Side-chain replacements in a nanobody against an ACT domain

The target was an ACT domain-containing protein from a marine sediment metagenome.

Target sequence: MVTGKRPFLLLVNEITYNDRQRLRELLTSIGVTLRRTSTPMTGPVEVMVEALEADLRRIEDVFRQVGTPIIEIQDIEVED

Starting nanobody, numbered sequentially along the chain: QVQLQESGGGLVQAGGSLRLSCTYSGQTLSILAMGWFRQAPGKERETVATIIFYDGNTQYADAVKGRFTISRDNAKDTVYLEMNSLKPEDTAVYYCASSRSTEMDEGKLNWGQGTQVTVSS

This is the structural model for those sequences.
Amino acid sequence: MVTGKRPFLLLVNEITYNDRQRLRELLTSIGVTLRRTSTPMTGPVEVMVEALEADLRRIEDVFRQVGTPIIEIQDIEVED
Amino acid sequence: QVQLQESGGGLVQAGGSLRLSCTYSGQTLSILAMGWFRQAPGKERETVATIIFYDGNTQYADAVKGRFTISRDNAKDTVYLEMNSLKPEDTAVYYCASSRSTEMDEGKLNWGQGTQVTVSS
Repeated sequence: MVTGKRPFLLLVNEITYNDRQRLRELLTSIGVTLRRTSTPMTGPVEVMVEALEADLRRIEDVFRQVGTPIIEIQDIEVED
Repeated sequence: QVQLQESGGGLVQAGGSLRLSCTYSGQTLSILAMGWFRQAPGKERETVATIIFYDGNTQYADAVKGRFTISRDNAKDTVYLEMNSLKPEDTAVYYCASSRSTEMDEGKLNWGQGTQVTVSS
């Protein structure tokens, strides 16, 4: 059964361990699943969430509340 | 995708004022920044002004600082460029662009169709 949620890749400049835990709690409270965080040696931190597109503004507000504003949003292509 | 519609261009005398509007629609919830660009005949397209949606931070090309103001009305899904003290060298096609990144890199932008601004002597 399709819920209409899909993956989004969110880029942020930097997050701490505590930021990540806070993000998970707040995102979960609004029905958004934090799937993955990738911290490369250079460049922004990558945060993958599963969410409805309609939730993007609420997600941006969560990241702002934590102090880790989103600097880029990418669609992840869904393949069969 | 995001659709952008510019309006407000036209003919104006030097020293005059004009306000451009850019209304955005479609998948707008992922827009993180918008800006105005311009291209005069025979010249490369150049950045005029940008605004970051998150914090309202604006940046301007040196040639327009103090004369142009970019602003956003979130309730109307519209970004404006208020142009004052216009000069003949401001004559160009003005383009609105949106970005899903806080960087306004030309390769990542979604573009409007443009609106002509002509400043006569």

All structures and effects on binding described here were computed, and none was tested by experiment.

Trial 1 introduced L32F, S101G and T102G into the nanobody, and the variant ranked worse. In CDR1, L32 had packed against target I70, I71, E72 and I73, a largely strand segment. In CDR3, S101 had rested on target E72, while T102 formed a backbone hydrogen bond with target I71. The variant had no reliable pose, perhaps because the ring fitted poorly or the glycines loosened CDR3. The starting design remained the parent sequence.

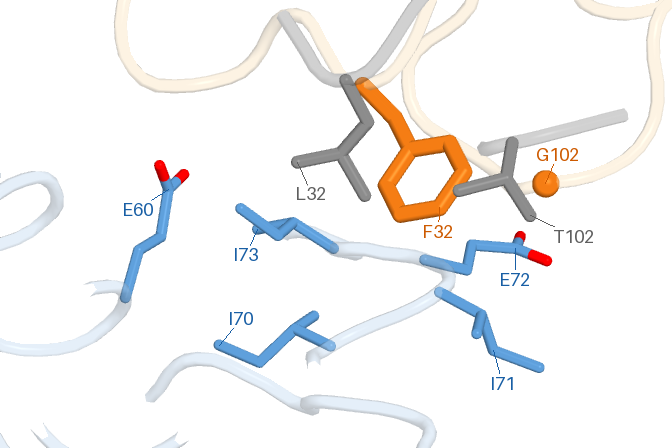
L32F and T102G, overlaid on the parent pose near target I70 to I73, with old side chains gray, new ones orange and target residues blue. Only one of the repeated predictions is pictured each time, with dashes for its possible hydrogen bonds; the text counts only contacts that most of the models share.

In trial 2, L29S, S30R and Y54F were predicted to be very helpful, and the variant became the parent sequence. S30 had packed on target I73, whereas R30 formed salt bridges with target E53 and D75, despite lying near the positive target R6. S29 kept contact with L56 of the target helix but gave up A54 and R57. In CDR2, F54 retained target P69 and lost R64. The charge pairing was a plausible source of the gain, although it was not tested alone.

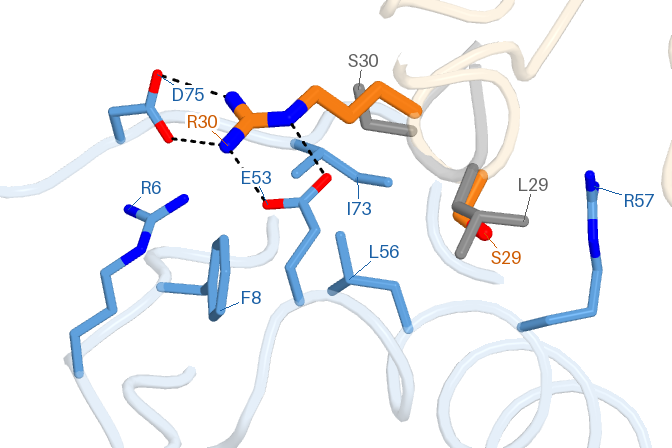
S30R and L29S with target R6, E53, L56 and D75.

Trial 3 combined S29T, R30Y, L32Y and F54M. By the model, this variant was much less likely to bind, and it could not be placed with confidence. Tyrosine removed the charge that had paired R30 with target E53 and D75, and a second tyrosine put a large polar ring where L32 had met the target isoleucines. Either could have contributed.

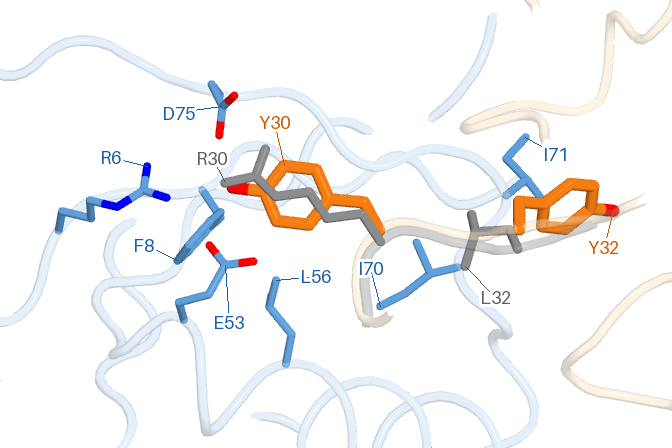
R30Y and L32Y, overlaid on the parent pose near target E53, I70, I71 and D75.

The replacements in trial 4, S29L, R30G and E103S, were inferior by the score. L29 packed on target A54 and R57 instead of L56. G30 only grazed target L56 and I73, and its predecessor's salt bridges were gone, although binder R100 now paired with target E53. Binder S101 also lost its hydrogen bond to the backbone of target I71. Position 103 made no lasting contact in either form.

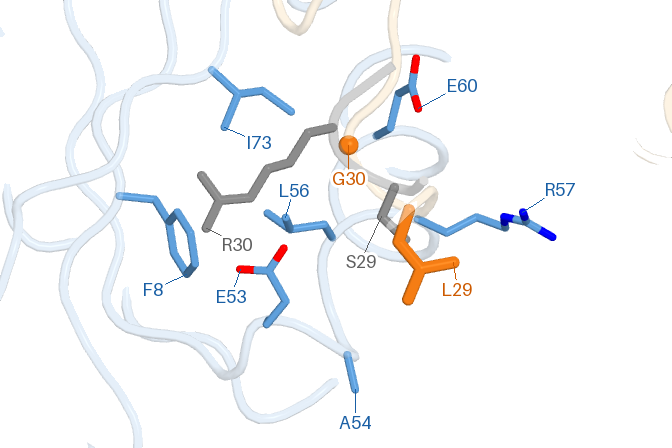
S29L and R30G with target E53, A54, L56, R57 and I73.

Trial 5, with T28G, L32N, T102I and K108R, ranked far worse and gave no dependable pose. T28 had only brushed target R57, and K108R preserved the charge that had paired with target E72. T102I removed a hydroxyl beside target I71. L32N placed a polar amide against the target isoleucines, which seemed the poorest chemical match of the set.

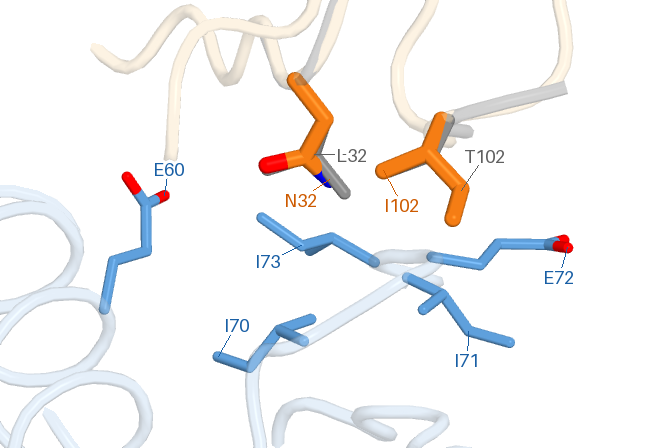
L32N and T102I, overlaid on the parent pose near target I70 to I73.

Trial 6 brought S29A, S101G and M104F, which were superior by the score and were carried forward. A29 packed on target R57 as well as L56, suggesting that a methyl group suited this part of the helix. G101 lost the serine's hydrogen bond to target I71 and kept only faint contact, while neither residue at position 104 engaged the target steadily. The contacts explained the gain only in part.

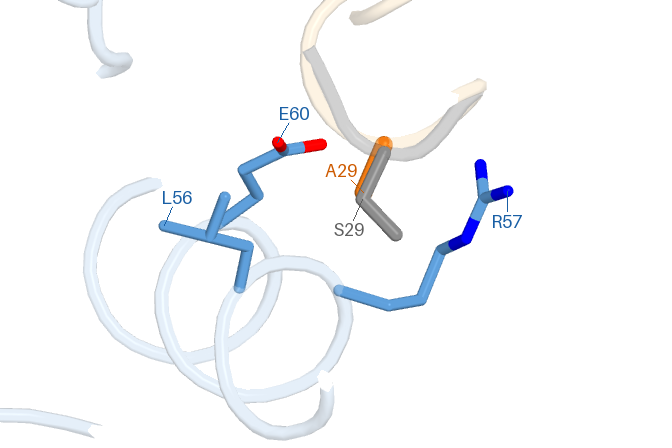
S29A with target L56, R57 and E60.

With Q27N, L32H, R100K and K108L, trial 7 was predicted to be very harmful, and the complex became uncertain. Q27 had packed on target E53. R100 had hydrogen-bonded to the backbone of target I73 and, like K108, formed a salt bridge with target E72. Lysine kept the charge at position 100, but leucine removed it at 108, and histidine made the packing residue at 32 more polar.

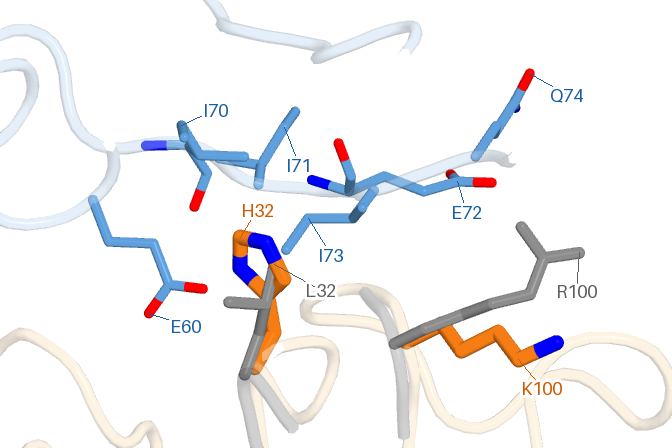
L32H and R100K, overlaid on the parent pose near target I70 to Q74.

Trial 8 made the replacements R30G, F54G, G101S and F104M. The variant ranked better and became the parent sequence. G30 gave up the salt bridges to target E53 and D75, but binder R100 now paired with both, and no arginine remained at position 30 beside target R6. G54 exchanged packing on target P69 for a backbone hydrogen bond to target R64. S101 recovered its hydrogen bond to target I71, and M104 stayed clear of the interface. Binder A29 now packed on target A54 and formed a backbone hydrogen bond with target R57. Because R30G had also appeared in the poorer variant of trial 4, its value probably depended on the accompanying residues.

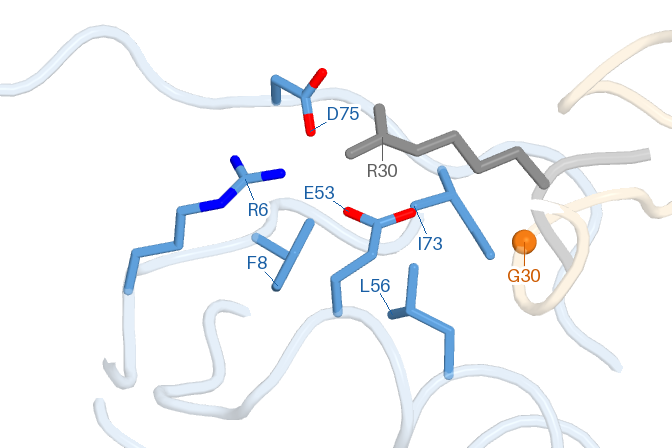
R30G with target R6, E53, L56, I73 and D75.

In trial 9, G30P, G54T and T102W made binding much less likely by the model, leaving no trustworthy pose. Proline restricts the backbone, and threonine might have disturbed the hydrogen bond from G54 to target R64. Tryptophan put a bulky ring where T102 had both packed on and hydrogen-bonded to target I71.

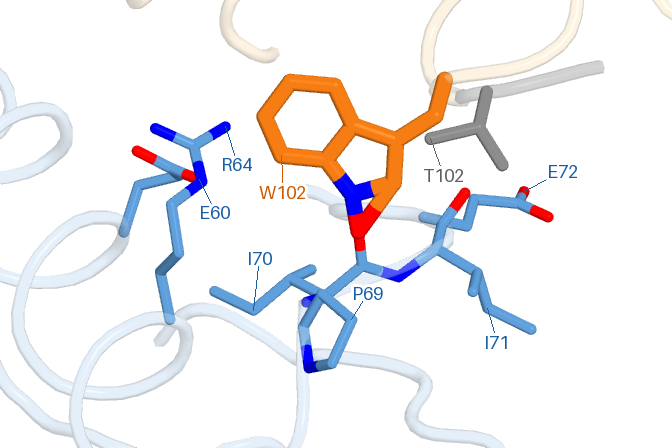
T102W with target R64, P69, I70 and I71.

A29V, G30H and G54R, tested in trial 10, were far inferior by the score. No convincing complex emerged. Branched valine might have crowded the close backbone approach of A29 to target R57, and histidine added bulk near target L56 and I73. Arginine at binder position 54 risked repulsion from target R64.

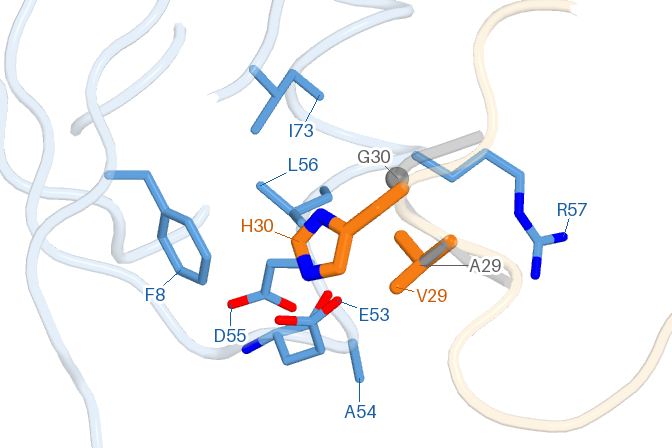
A29V and G30H, overlaid on the parent pose near target A54, L56, R57 and I73.

Trial 11 paired L32R with G54Y and R100N, and it ranked far worse, with the binding mode unresolved. L32R brought a charge into a largely nonpolar contact, while R100N removed the partner of target E53 and D75. G54Y replaced the residue bonded to target R64, but tyrosine had been accommodated there in the starting design, so the other replacements were likelier causes.

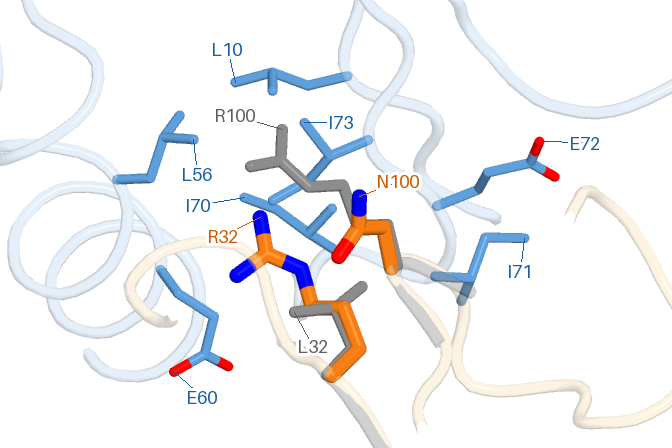
L32R and R100N, overlaid on the parent pose near target L56 and I70 to I73.

For trial 12, the replacements were A29Y, G54Y and R100Y, and their predicted effect was very harmful. The model found no secure placement. Tyrosine could not reproduce the salt bridges of R100 with target E53 and D75, and at position 29 it may have been too large to lie against target A54 and R57.

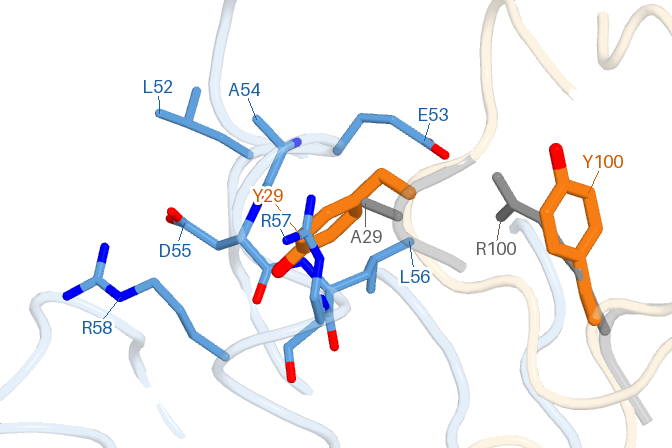
R100Y and A29Y, overlaid on the parent pose near target E53, A54 and R57.

The variant in trial 13 carried G30Y, G54Q, S101T and K108L and was far inferior by the score. Both glycines acquired sizeable side chains, S101 gained a methyl group beside target I71 and E72, and the charge pairing K108 with target E72 was removed. Without a reliable pose, these effects could not be separated.

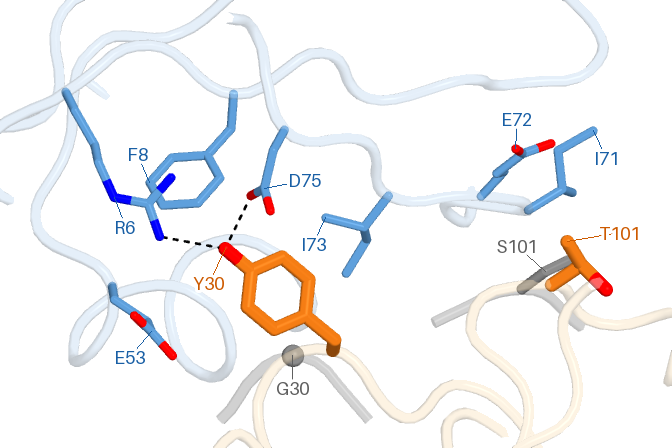
G30Y and S101T with target E53, I71, E72 and I73.

Trial 14 introduced Q27R, A29L, R100V and T102L. Binding was much less likely by the model, and the pose was doubtful. Q27R put a positive charge at a position that had touched target E53, but R100V removed the established partner of E53 and D75. T102L took away a hydroxyl beside target I71. Leucine at position 29 had fitted earlier complexes and was a weaker suspect.

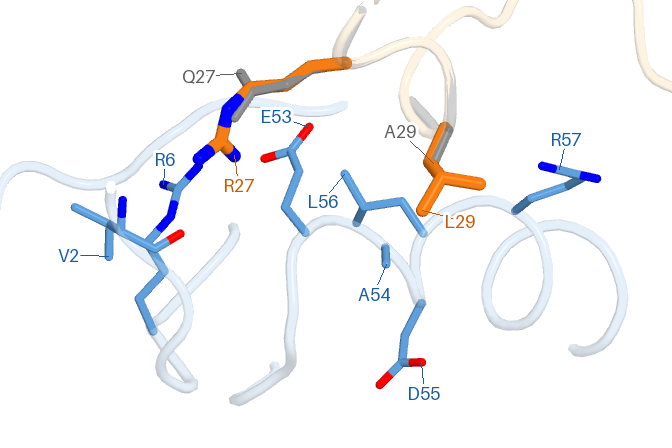
A29L and Q27R, overlaid on the parent pose near target E53, A54 and R57.

In trial 15, A29V, L32I and S101Q ranked far worse and yielded no credible pose. Valine and isoleucine preserved nonpolar character but branched next to the backbone, at the contacts with the target helix and strand respectively. Glutamine lengthened the side chain that had reached target I71. Shape may therefore have mattered as well as hydrophobicity.

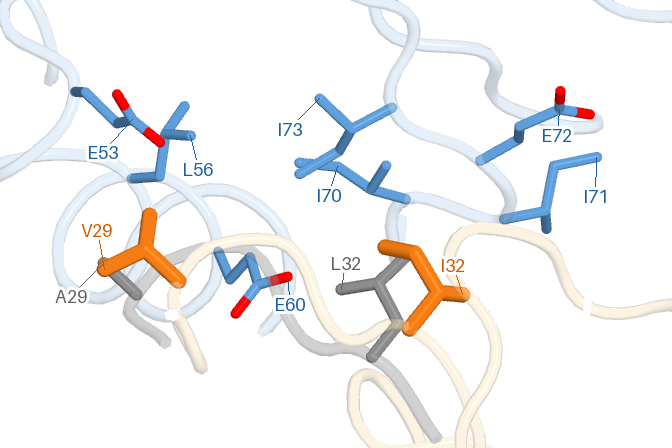
L32I and A29V with target L56, I70, I71 and I73.

Trial 16 combined A29S, G30R, G54Y and T102I, which were predicted to be harmful. R30 regained its salt bridges with target E53 and D75 and its proximity to target R6, while binder R100 lost E53. S29 packed on target L56 and R57 without the backbone hydrogen bond, and Y54 packed on target P69 instead of bonding to R64. I102 kept its backbone pairing with target I71, but the additional hydrogen bonds from binder T102 and S101 disappeared. The restored salt bridges apparently did not offset these losses.

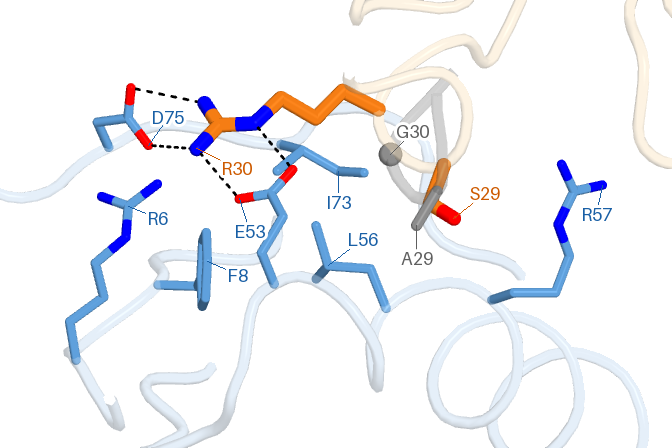
A29S and G30R with target R6, E53, R57 and D75.

The best design was that of trial 8. It differed from the start by L29A, S30G and Y54G, ranked far better, and had a confidently predicted interface.

Final sequence: QVQLQESGGGLVQAGGSLRLSCTYSGQTAGILAMGWFRQAPGKERETVATIIFGDGNTQYADAVKGRFTISRDNAKDTVYLEMNSLKPEDTAVYYCASSRSTEMDEGKLNWGQGTQVTVSS

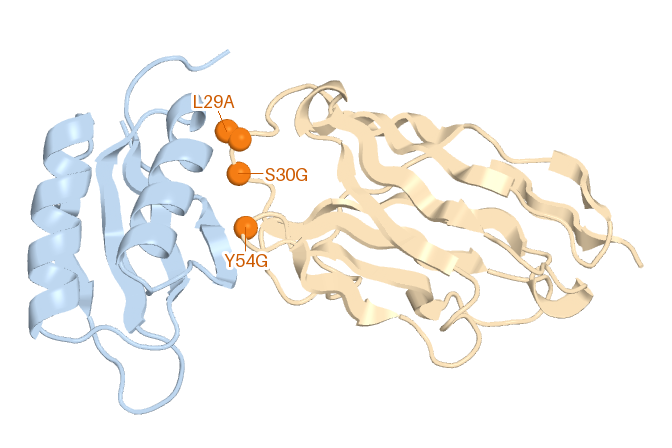
The final complex, with the target pale blue, the binder pale orange and side chains that differ from the start as orange spheres.

For this target, the predictions favored a binder that gripped the strand from I71 to I73. Binder L32 supplied the packing, R100 and T102 paired with the strand backbone, and the small hydroxyl side chains of S101 and T102 suited further hydrogen bonds to target I71. Positive side chains met the acidic residues, with binder R100 at target E53 and D75 and binder K108 at target E72. Along the target helix, the favored combination was A29, G30 and G54 in the binder, which allowed backbone hydrogen bonds to target R57 and R64, together with binder Q27 against target E53.

The predictions argued against bulky rings at binder positions 29, 30 and 102, loss of the charge at 100 or 108, and replacement of L32. Every variant that changed L32 or R100 lost a well-defined pose, although no replacement was tested alone, so these preferences remained inferences from combinations.